Editing a nanobody against an AP2 domain-containing protein

The target, an AP2 domain-containing protein from Oxalobacteraceae (possibly just one domain of it): MPIKYVGCYEIDYTAERLRGCGSWGAYVAIFTQSPNPMHRYNVTSKQRVRADQLFATEAEAQEQAADAAQSLVASRQRKYSTGA

The starting binder, a 125-residue nanobody: DVQLVESGGGLVQPGGSLRLSCAASGRSIDDLIVGWFRQAPGKAREFVVAIMRNQALNDAVSLEGRFTISRDNAKNTVYLQINSLRPEDTAVYYCASVEYGKNIRFTDPDSYDYWGQGTLVTVSS

Predicted structure:
Amino acid sequence: MPIKYVGCYEIDYTAERLRGCGSWGAYVAIFTQSPNPMHRYNVTSKQRVRADQLFATEAEAQEQAADAAQSLVASRQRKYSTGA
Amino acid sequence: DVQLVESGGGLVQPGGSLRLSCAASGRSIDDLIVGWFRQAPGKAREFVVAIMRNQALNDAVSLEGRFTISRDNAKNTVYLQINSLRPEDTAVYYCASVEYGKNIRFTDPDSYDYWGQGTLVTVSS
């Protein structure tokens, strides 16, 4: 599963083939580091993003998942700043 | 070529229900995304719901769960059940189709290649 790091967030993003052939959906899950360095807290459970779209290839869906996840994390950082 | 024929429209009182049908020919609905759109007079065509195989494709925020899509493969037909009808649901309802497997925004009418002629739903007070 592809992973991107933005600040203290770890973003797991993926494409999954939807039922039937030929279409892909974009999915993300977001985690943050815990005070315990051996594990991470789940911030957003795996969910579909860009849900009004179907993608022809895995690569296109992954790109859109990464873009959507980065926007979601940026919004969360502004709203829930830790002050750190 | 795909041909689509809608039926089941009519005049109904507020709070009533209708089931619209979209009979497809020329291609199996297993190979298609089939969507429902509606257009009220003087307004843009609006996405209602779509189906791909047995999976509904909807905007979870819209329509308050009053619209349910289903299909019958033996009849190569897609259905739209409309419950708790309101005057603002008055529109011509269209079904549309497109092959899946390409980049598609299924809420966009321009994504669909084939259209039916439409069936009128009138909700009168």

The nanobody's CDR3 loop lies along a target strand, where binder Ile104 and Phe106 form backbone hydrogen bonds with target Leu54 and Asp52. Binder Arg105 makes a salt bridge to that aspartate, while binder Asn103 hydrogen-bonds to target Glu60 and the backbone of target Ala56. Nearby, binder Met52 in CDR2 meets target Leu18.

All structures and outcomes here are computed predictions, untested by experiment. Numbering runs sequentially along each chain, with no antibody scheme. Edits are always in the binder, and each mutant is compared with the parent sequence, the best design so far.

Asn54Gly/Lys102Arg leaves predicted affinity about the same, and the parent sequence stays. Position 54 has no lasting target contact either way, and arginine keeps lysine's charge and its faint contact with target Leu54, Phe55 and Ala56.

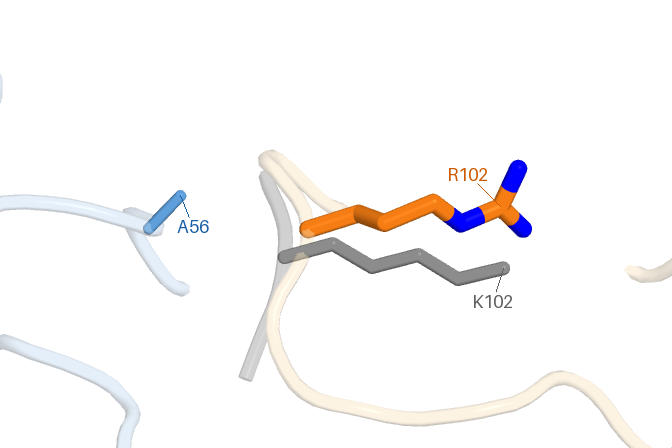
Lys102Arg beside target Ala56, with the old side chain gray, the new one orange and target residues blue. The close-ups each come from a single predicted structure, whose polar contacts are dashed; a bond that most other predictions lack is treated as absent in the text.

Arg53Ile/Tyr100Val/Asn103Met/Thr107Lys is predicted to bind worse and is dropped. It cannot be placed reliably on the target. Methionine lacks the polar group with which Asn103 reaches target Glu60, a plausible cost, but Tyr100 against target Cys21 and Thr107 against target Asp52 change too.

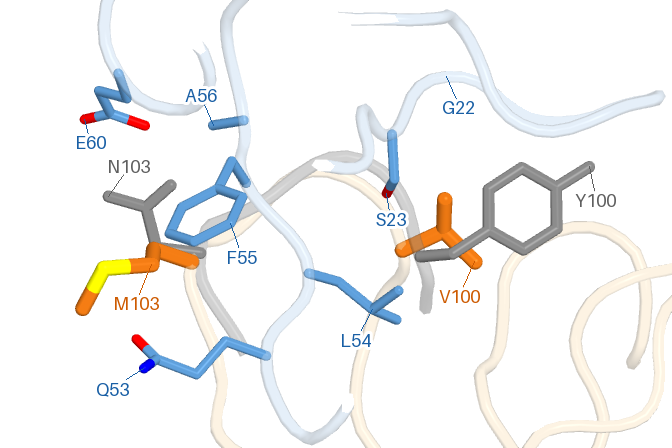
Asn103Met and Tyr100Val, with target Gly22, Ser23, Ala56 and Glu60.

With Ile104Tyr, predicted affinity falls, so isoleucine stays. No dependable pose emerges. Tyrosine could in principle make the same backbone bond to target Leu54, which suggests that the side chain matters: branched isoleucine favors a strand shape, and a large ring may fit poorly.

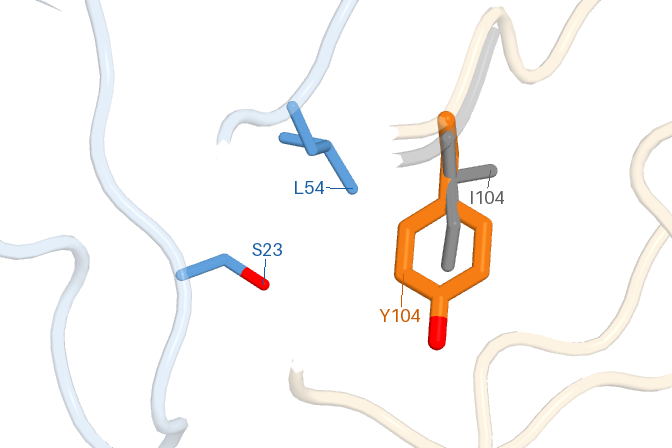
Ile104Tyr near target Ser23 and Leu54.

Asn103Thr/Asp108Ser is predicted to stabilize the complex and becomes the parent sequence. Threonine keeps the hydrogen bonds to target Ala56 and Glu60 while adding close contact with target Phe55 and Glu60, and binder Ile104 now rests against target Leu54. A hydroxyl paired with a methyl seems to suit this partly polar, partly greasy spot. Position 108 makes no steady contact, though an indirect contribution is possible.

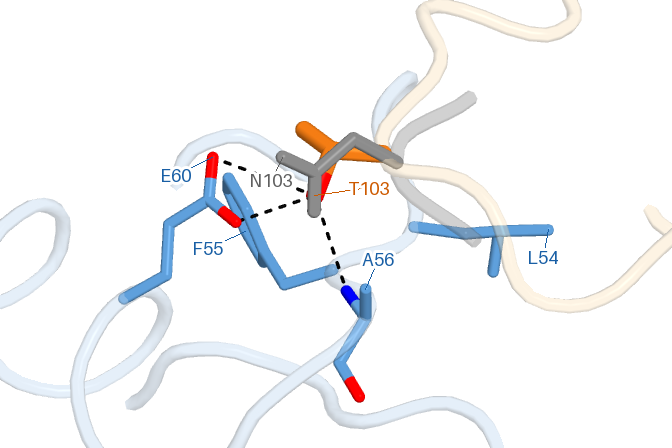
Asn103Thr among target Leu54, Phe55, Ala56 and Glu60.

Predicted affinity is far lower for Met52Trp/Leu57Gly/Gly101Lys/Arg105Ser, which is discarded. Its placement is uncertain, and there are several possible causes. It removes the salt bridge to target Asp52, strips away the leucine touching target Leu54, and adds bulk at binder positions 52 and 101.

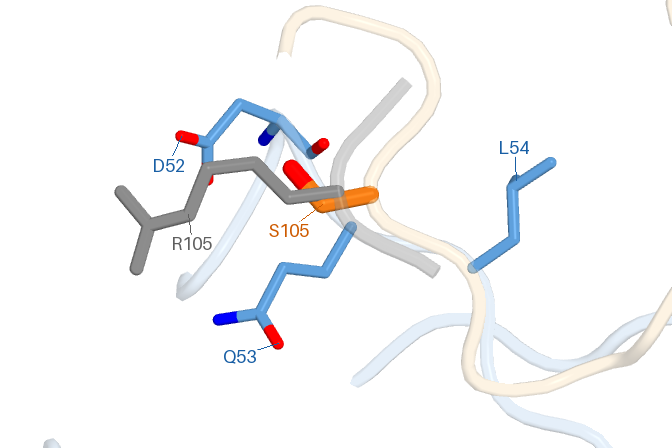
Arg105Ser overlaid on the parent's pose, with target Asp52, Gln53 and Leu54.

Tyr100Pro makes little difference to predicted affinity and is not adopted. In this parent the tyrosine only grazes target Gly22 and Ser23. Proline gives up that contact while binder Arg53 settles against target Gly20, so the ring appears dispensable.

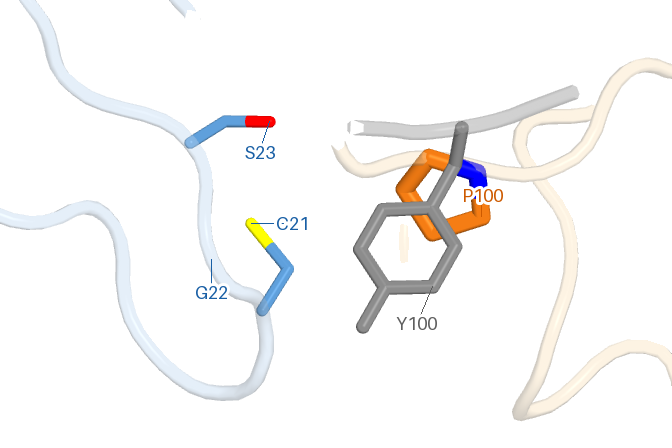
Tyr100Pro beside target Cys21, Gly22 and Ser23.

Asn54Gly/Lys102Arg/Thr103Asn/Phe106Tyr is expected to hurt and is set aside. It has no trustworthy pose. The first two edits were neutral together earlier, so suspicion falls on undoing Thr103, or on adding a hydroxyl to the ring that lies along target Ala51 through Leu54.

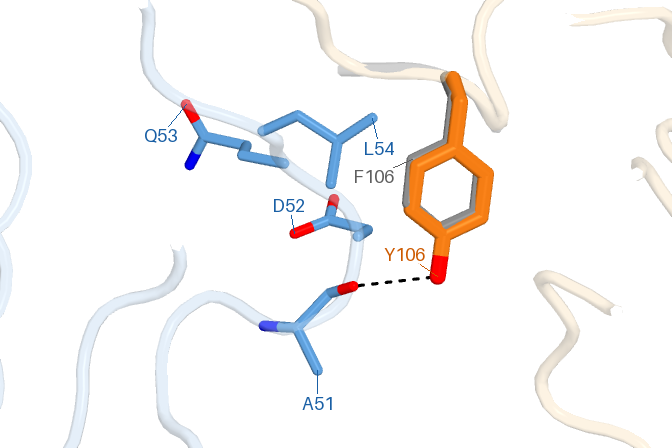
Phe106Tyr with target Ala51, Asp52, Gln53 and Leu54.

Gly101Ile sends predicted affinity sharply down, and glycine is retained. The glycine only brushes target Ser23 and Ala56, yet without it no clear binding arrangement is found. There may be no room for a side chain, or the loop may need a bend that glycine makes easily.

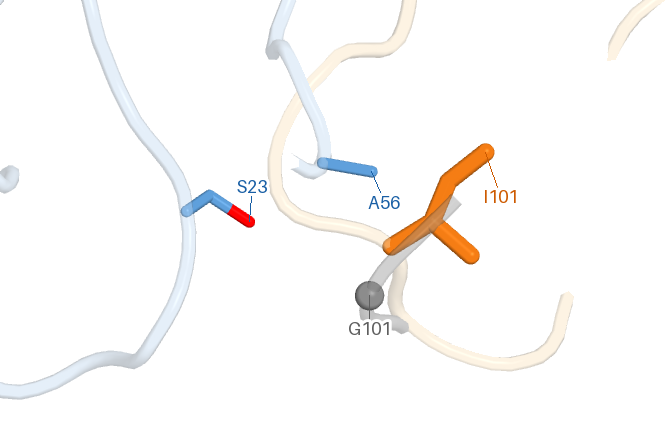
Gly101Ile overlaid on the parent's pose, near target Ser23 and Ala56.

Leu57Trp/Thr103Met/Phe106Asn/Thr107His is predicted to destabilize the complex severely and goes no further. The mutant has no reliable placement. It loses both the hydroxyl facing target Glu60 and the ring covering the target strand, while enlarging residues next to target Leu54 and Asp52. Any of these could be responsible.

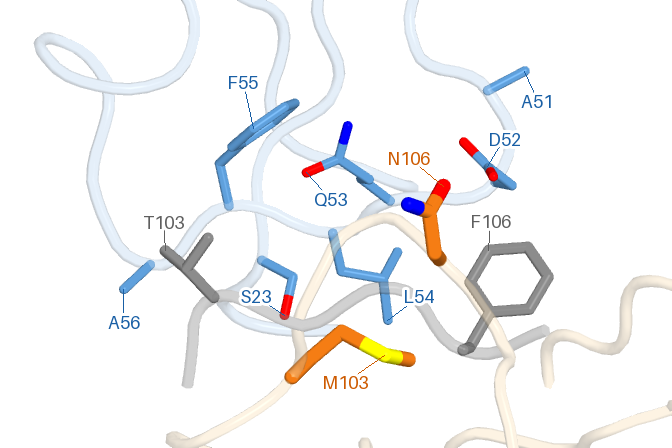
Thr103Met and Phe106Asn overlaid on the parent's pose, with target Ala51 through Ala56.

Met52Ala raises predicted affinity greatly and is carried forward. In the parent, methionine spans target Cys21, Ser23 and Leu54, whereas alanine reaches only the cysteine. The gains appear next door: binder Arg53 now meets target Cys21, and binder Asn54 nestles against target Gly20 with a backbone hydrogen bond. The long side chain was probably holding CDR2 away from this target loop.

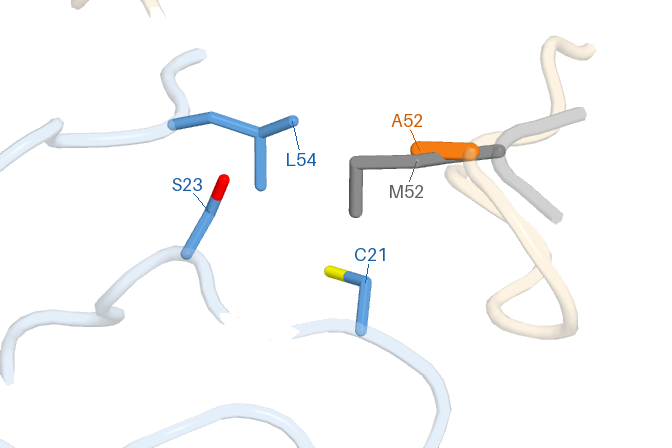
Met52Ala with target Cys21, Ser23 and Leu54.

Ala52Gly/Gly101Pro/Thr103Ala/Arg105Ser is predicted to bind much worse, so the parent sequence stands. No convincing pose remains. The edits remove the methyl on target Cys21, the hydroxyl at target Glu60 and the charge paired with target Asp52, and they stiffen position 101. Their effects cannot be separated.

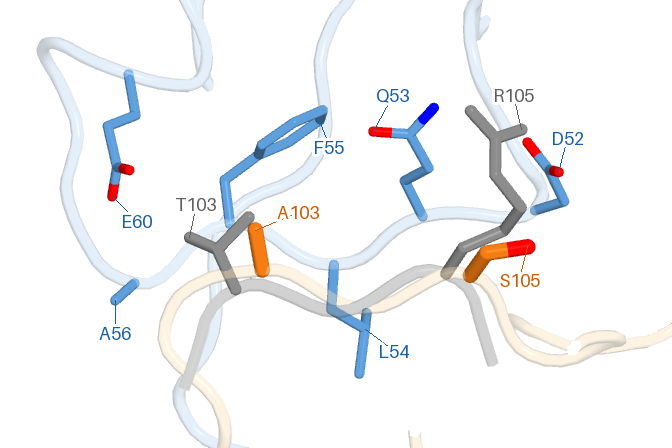
Thr103Ala and Arg105Ser, with target Asp52 through Ala56 and Glu60.

For Ala52Leu, predicted affinity falls steeply, and alanine stays. Leucine makes only glancing contact with target Cys21, Ser23 and Leu54, and the contacts that binder Arg53 and Asn54 had gained disappear, including the backbone bond. This supports the idea that a larger residue here props the loops apart.

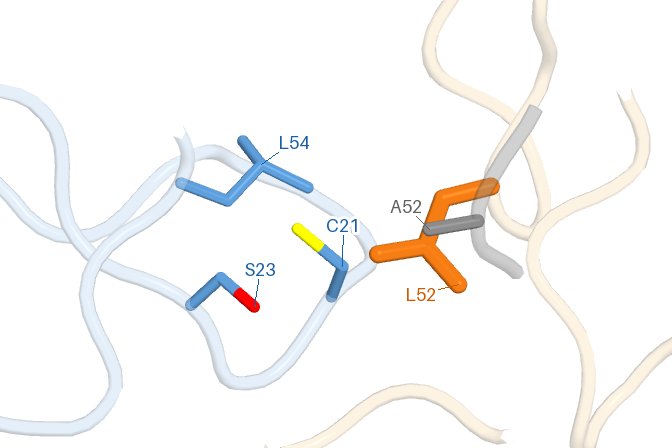
Ala52Leu with target Cys21, Ser23 and Leu54.

Ala52Phe/Thr103Val is expected to hurt badly and is rejected. Its position on the target is unresolved. Phenylalanine brings still more bulk to position 52, while valine keeps threonine's shape but lacks the hydroxyl for bonding near target Ala56 and Glu60. Either could explain the loss.

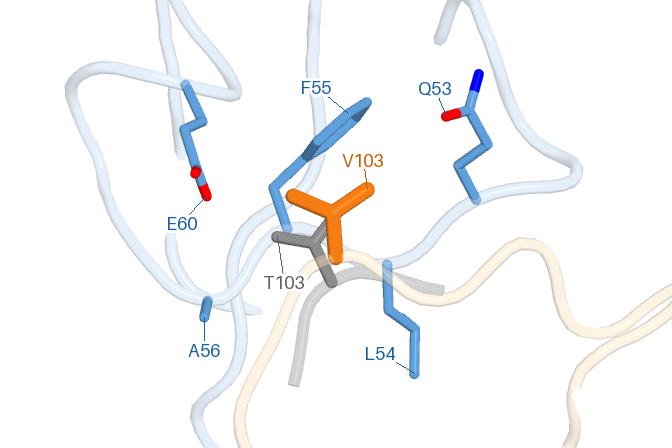
Thr103Val with target Phe55, Ala56 and Glu60.

Predicted affinity is higher with Ile33Leu/Gln55Arg/Tyr100Ala/Lys102Arg, which becomes the parent sequence. Like glutamine, binder Arg55 lies against target Leu18, Gly20 and Cys21 and hydrogen-bonds to the backbone of target Arg19. However, it loses the bond to target Gly20 and brings positive charge near target Arg48. Ala100 gives up tyrosine's contact with target Cys21 and its bond to target Gly22, and binder Ala52 leaves the cysteine too. Positions 33 and 102 remain peripheral. These contacts do not explain the gain, and no single edit can be credited.

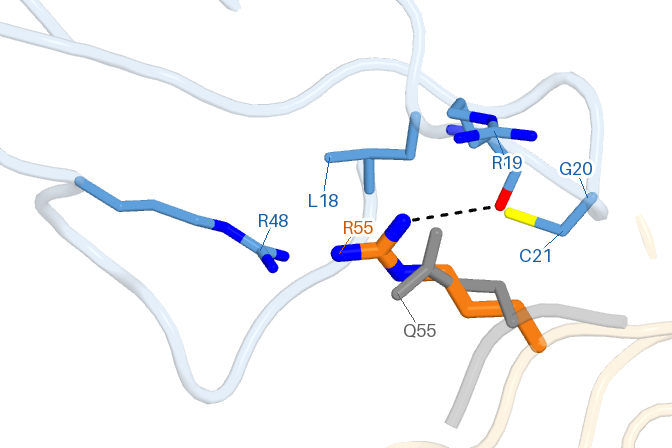
Gln55Arg with target Leu18 through Cys21 and Arg48.

Leu57Phe/Phe106Trp is predicted to bind far worse and is not kept. Binder Phe57 still touches target Leu54 and adds target Cys21. Trp106 keeps the backbone pairing with target Asp52 and adds a hydrogen bond to that residue's backbone, but loses target Ala51, while binder Thr107 parts from the aspartate. Despite the new contacts, the larger rings may spoil the fit.

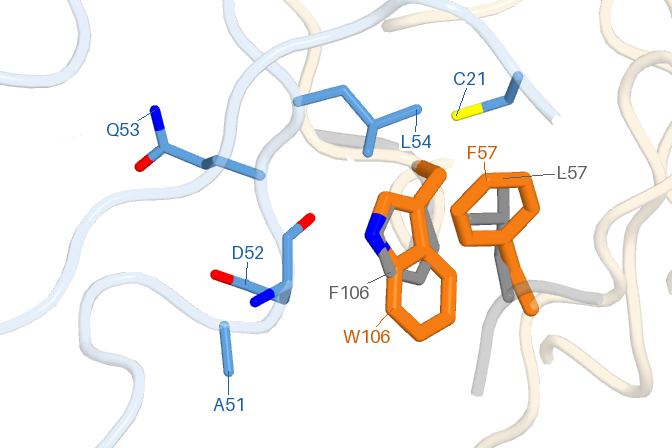
Phe106Trp and Leu57Phe, with target Cys21 and Ala51 through Leu54.

Leu33Asp/Arg105Met lowers predicted affinity dramatically, leaving the parent sequence in place. The complex has no well-defined arrangement. Methionine offers arginine's greasy length but cannot form the salt bridge to target Asp52. Meanwhile, aspartate puts a charge near hydrophobic target Leu54, so both edits are suspect.

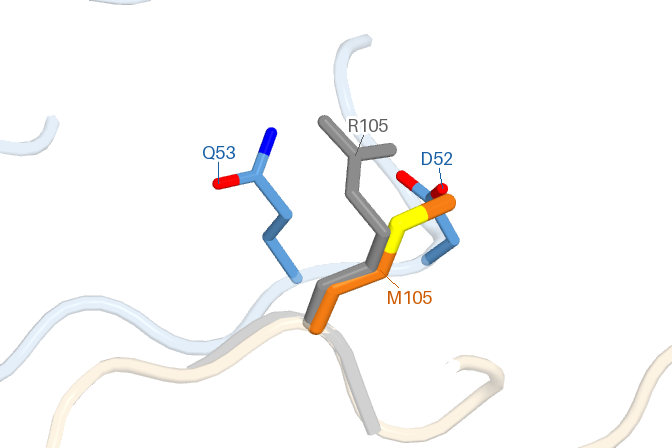
Arg105Met overlaid on the parent's pose, with target Asp52 and Gln53.

With Arg55Phe/Ile104Gln, predicted affinity is much lower, and the mutant is dropped. Phenylalanine still touches target Leu18 and Cys21 and removes the like-charge pairing with target Arg48, but loses the hydrogen bond to target Arg19 and contact with target Gly20. Glutamine keeps the backbone bond to target Leu54 without isoleucine's close packing. Both losses may matter.

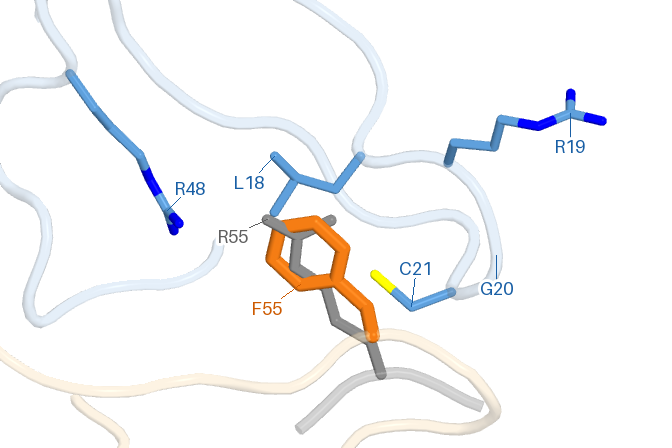
Arg55Phe with target Leu18 through Cys21 and Arg48.

The best design overall carries Ile33Leu/Met52Ala/Gln55Arg/Tyr100Ala/Lys102Arg/Asn103Thr/Asp108Ser. It is predicted to bind far better than the start, with moderate confidence in the modelled interface.

Its sequence: DVQLVESGGGLVQPGGSLRLSCAASGRSIDDLLVGWFRQAPGKAREFVVAIARNRALNDAVSLEGRFTISRDNAKNTVYLQINSLRPEDTAVYYCASVEAGRTIRFTSPDSYDYWGQGTLVTVSS

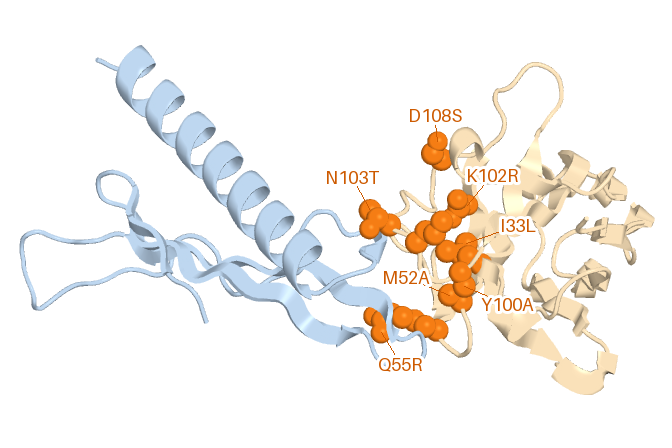
The whole final complex, with the target pale blue, the binder pale orange and side chains that differ from the start as orange spheres.

The predictions favor a binder that pairs its CDR3 backbone with the target strand from Asp52 to Leu54. On the binder, that stretch seems to need a small hydrogen-bonding threonine at 103 for target Ala56 and Glu60, a branched hydrophobic residue at 104 for target Leu54, a positive charge at 105 for target Asp52, and phenylalanine at 106, with Thr107 alongside. Much of this is inferred from combined edits.

In CDR2, they favor alanine at 52, apparently letting binder residues 53 and 54 close on target Gly20 and Cys21. A long hydrogen-bond donor at 55 reaches the backbone of target Arg19, and leucine at 57 covers target Leu54. Position 100 can do without its ring. The clearest things to avoid are bulk at binder position 52, replacing Gly101 and an aromatic ring at 104, and designs that lose the charge at 105 or the hydrogen bonding at 103 also consistently fare worse in the predictions.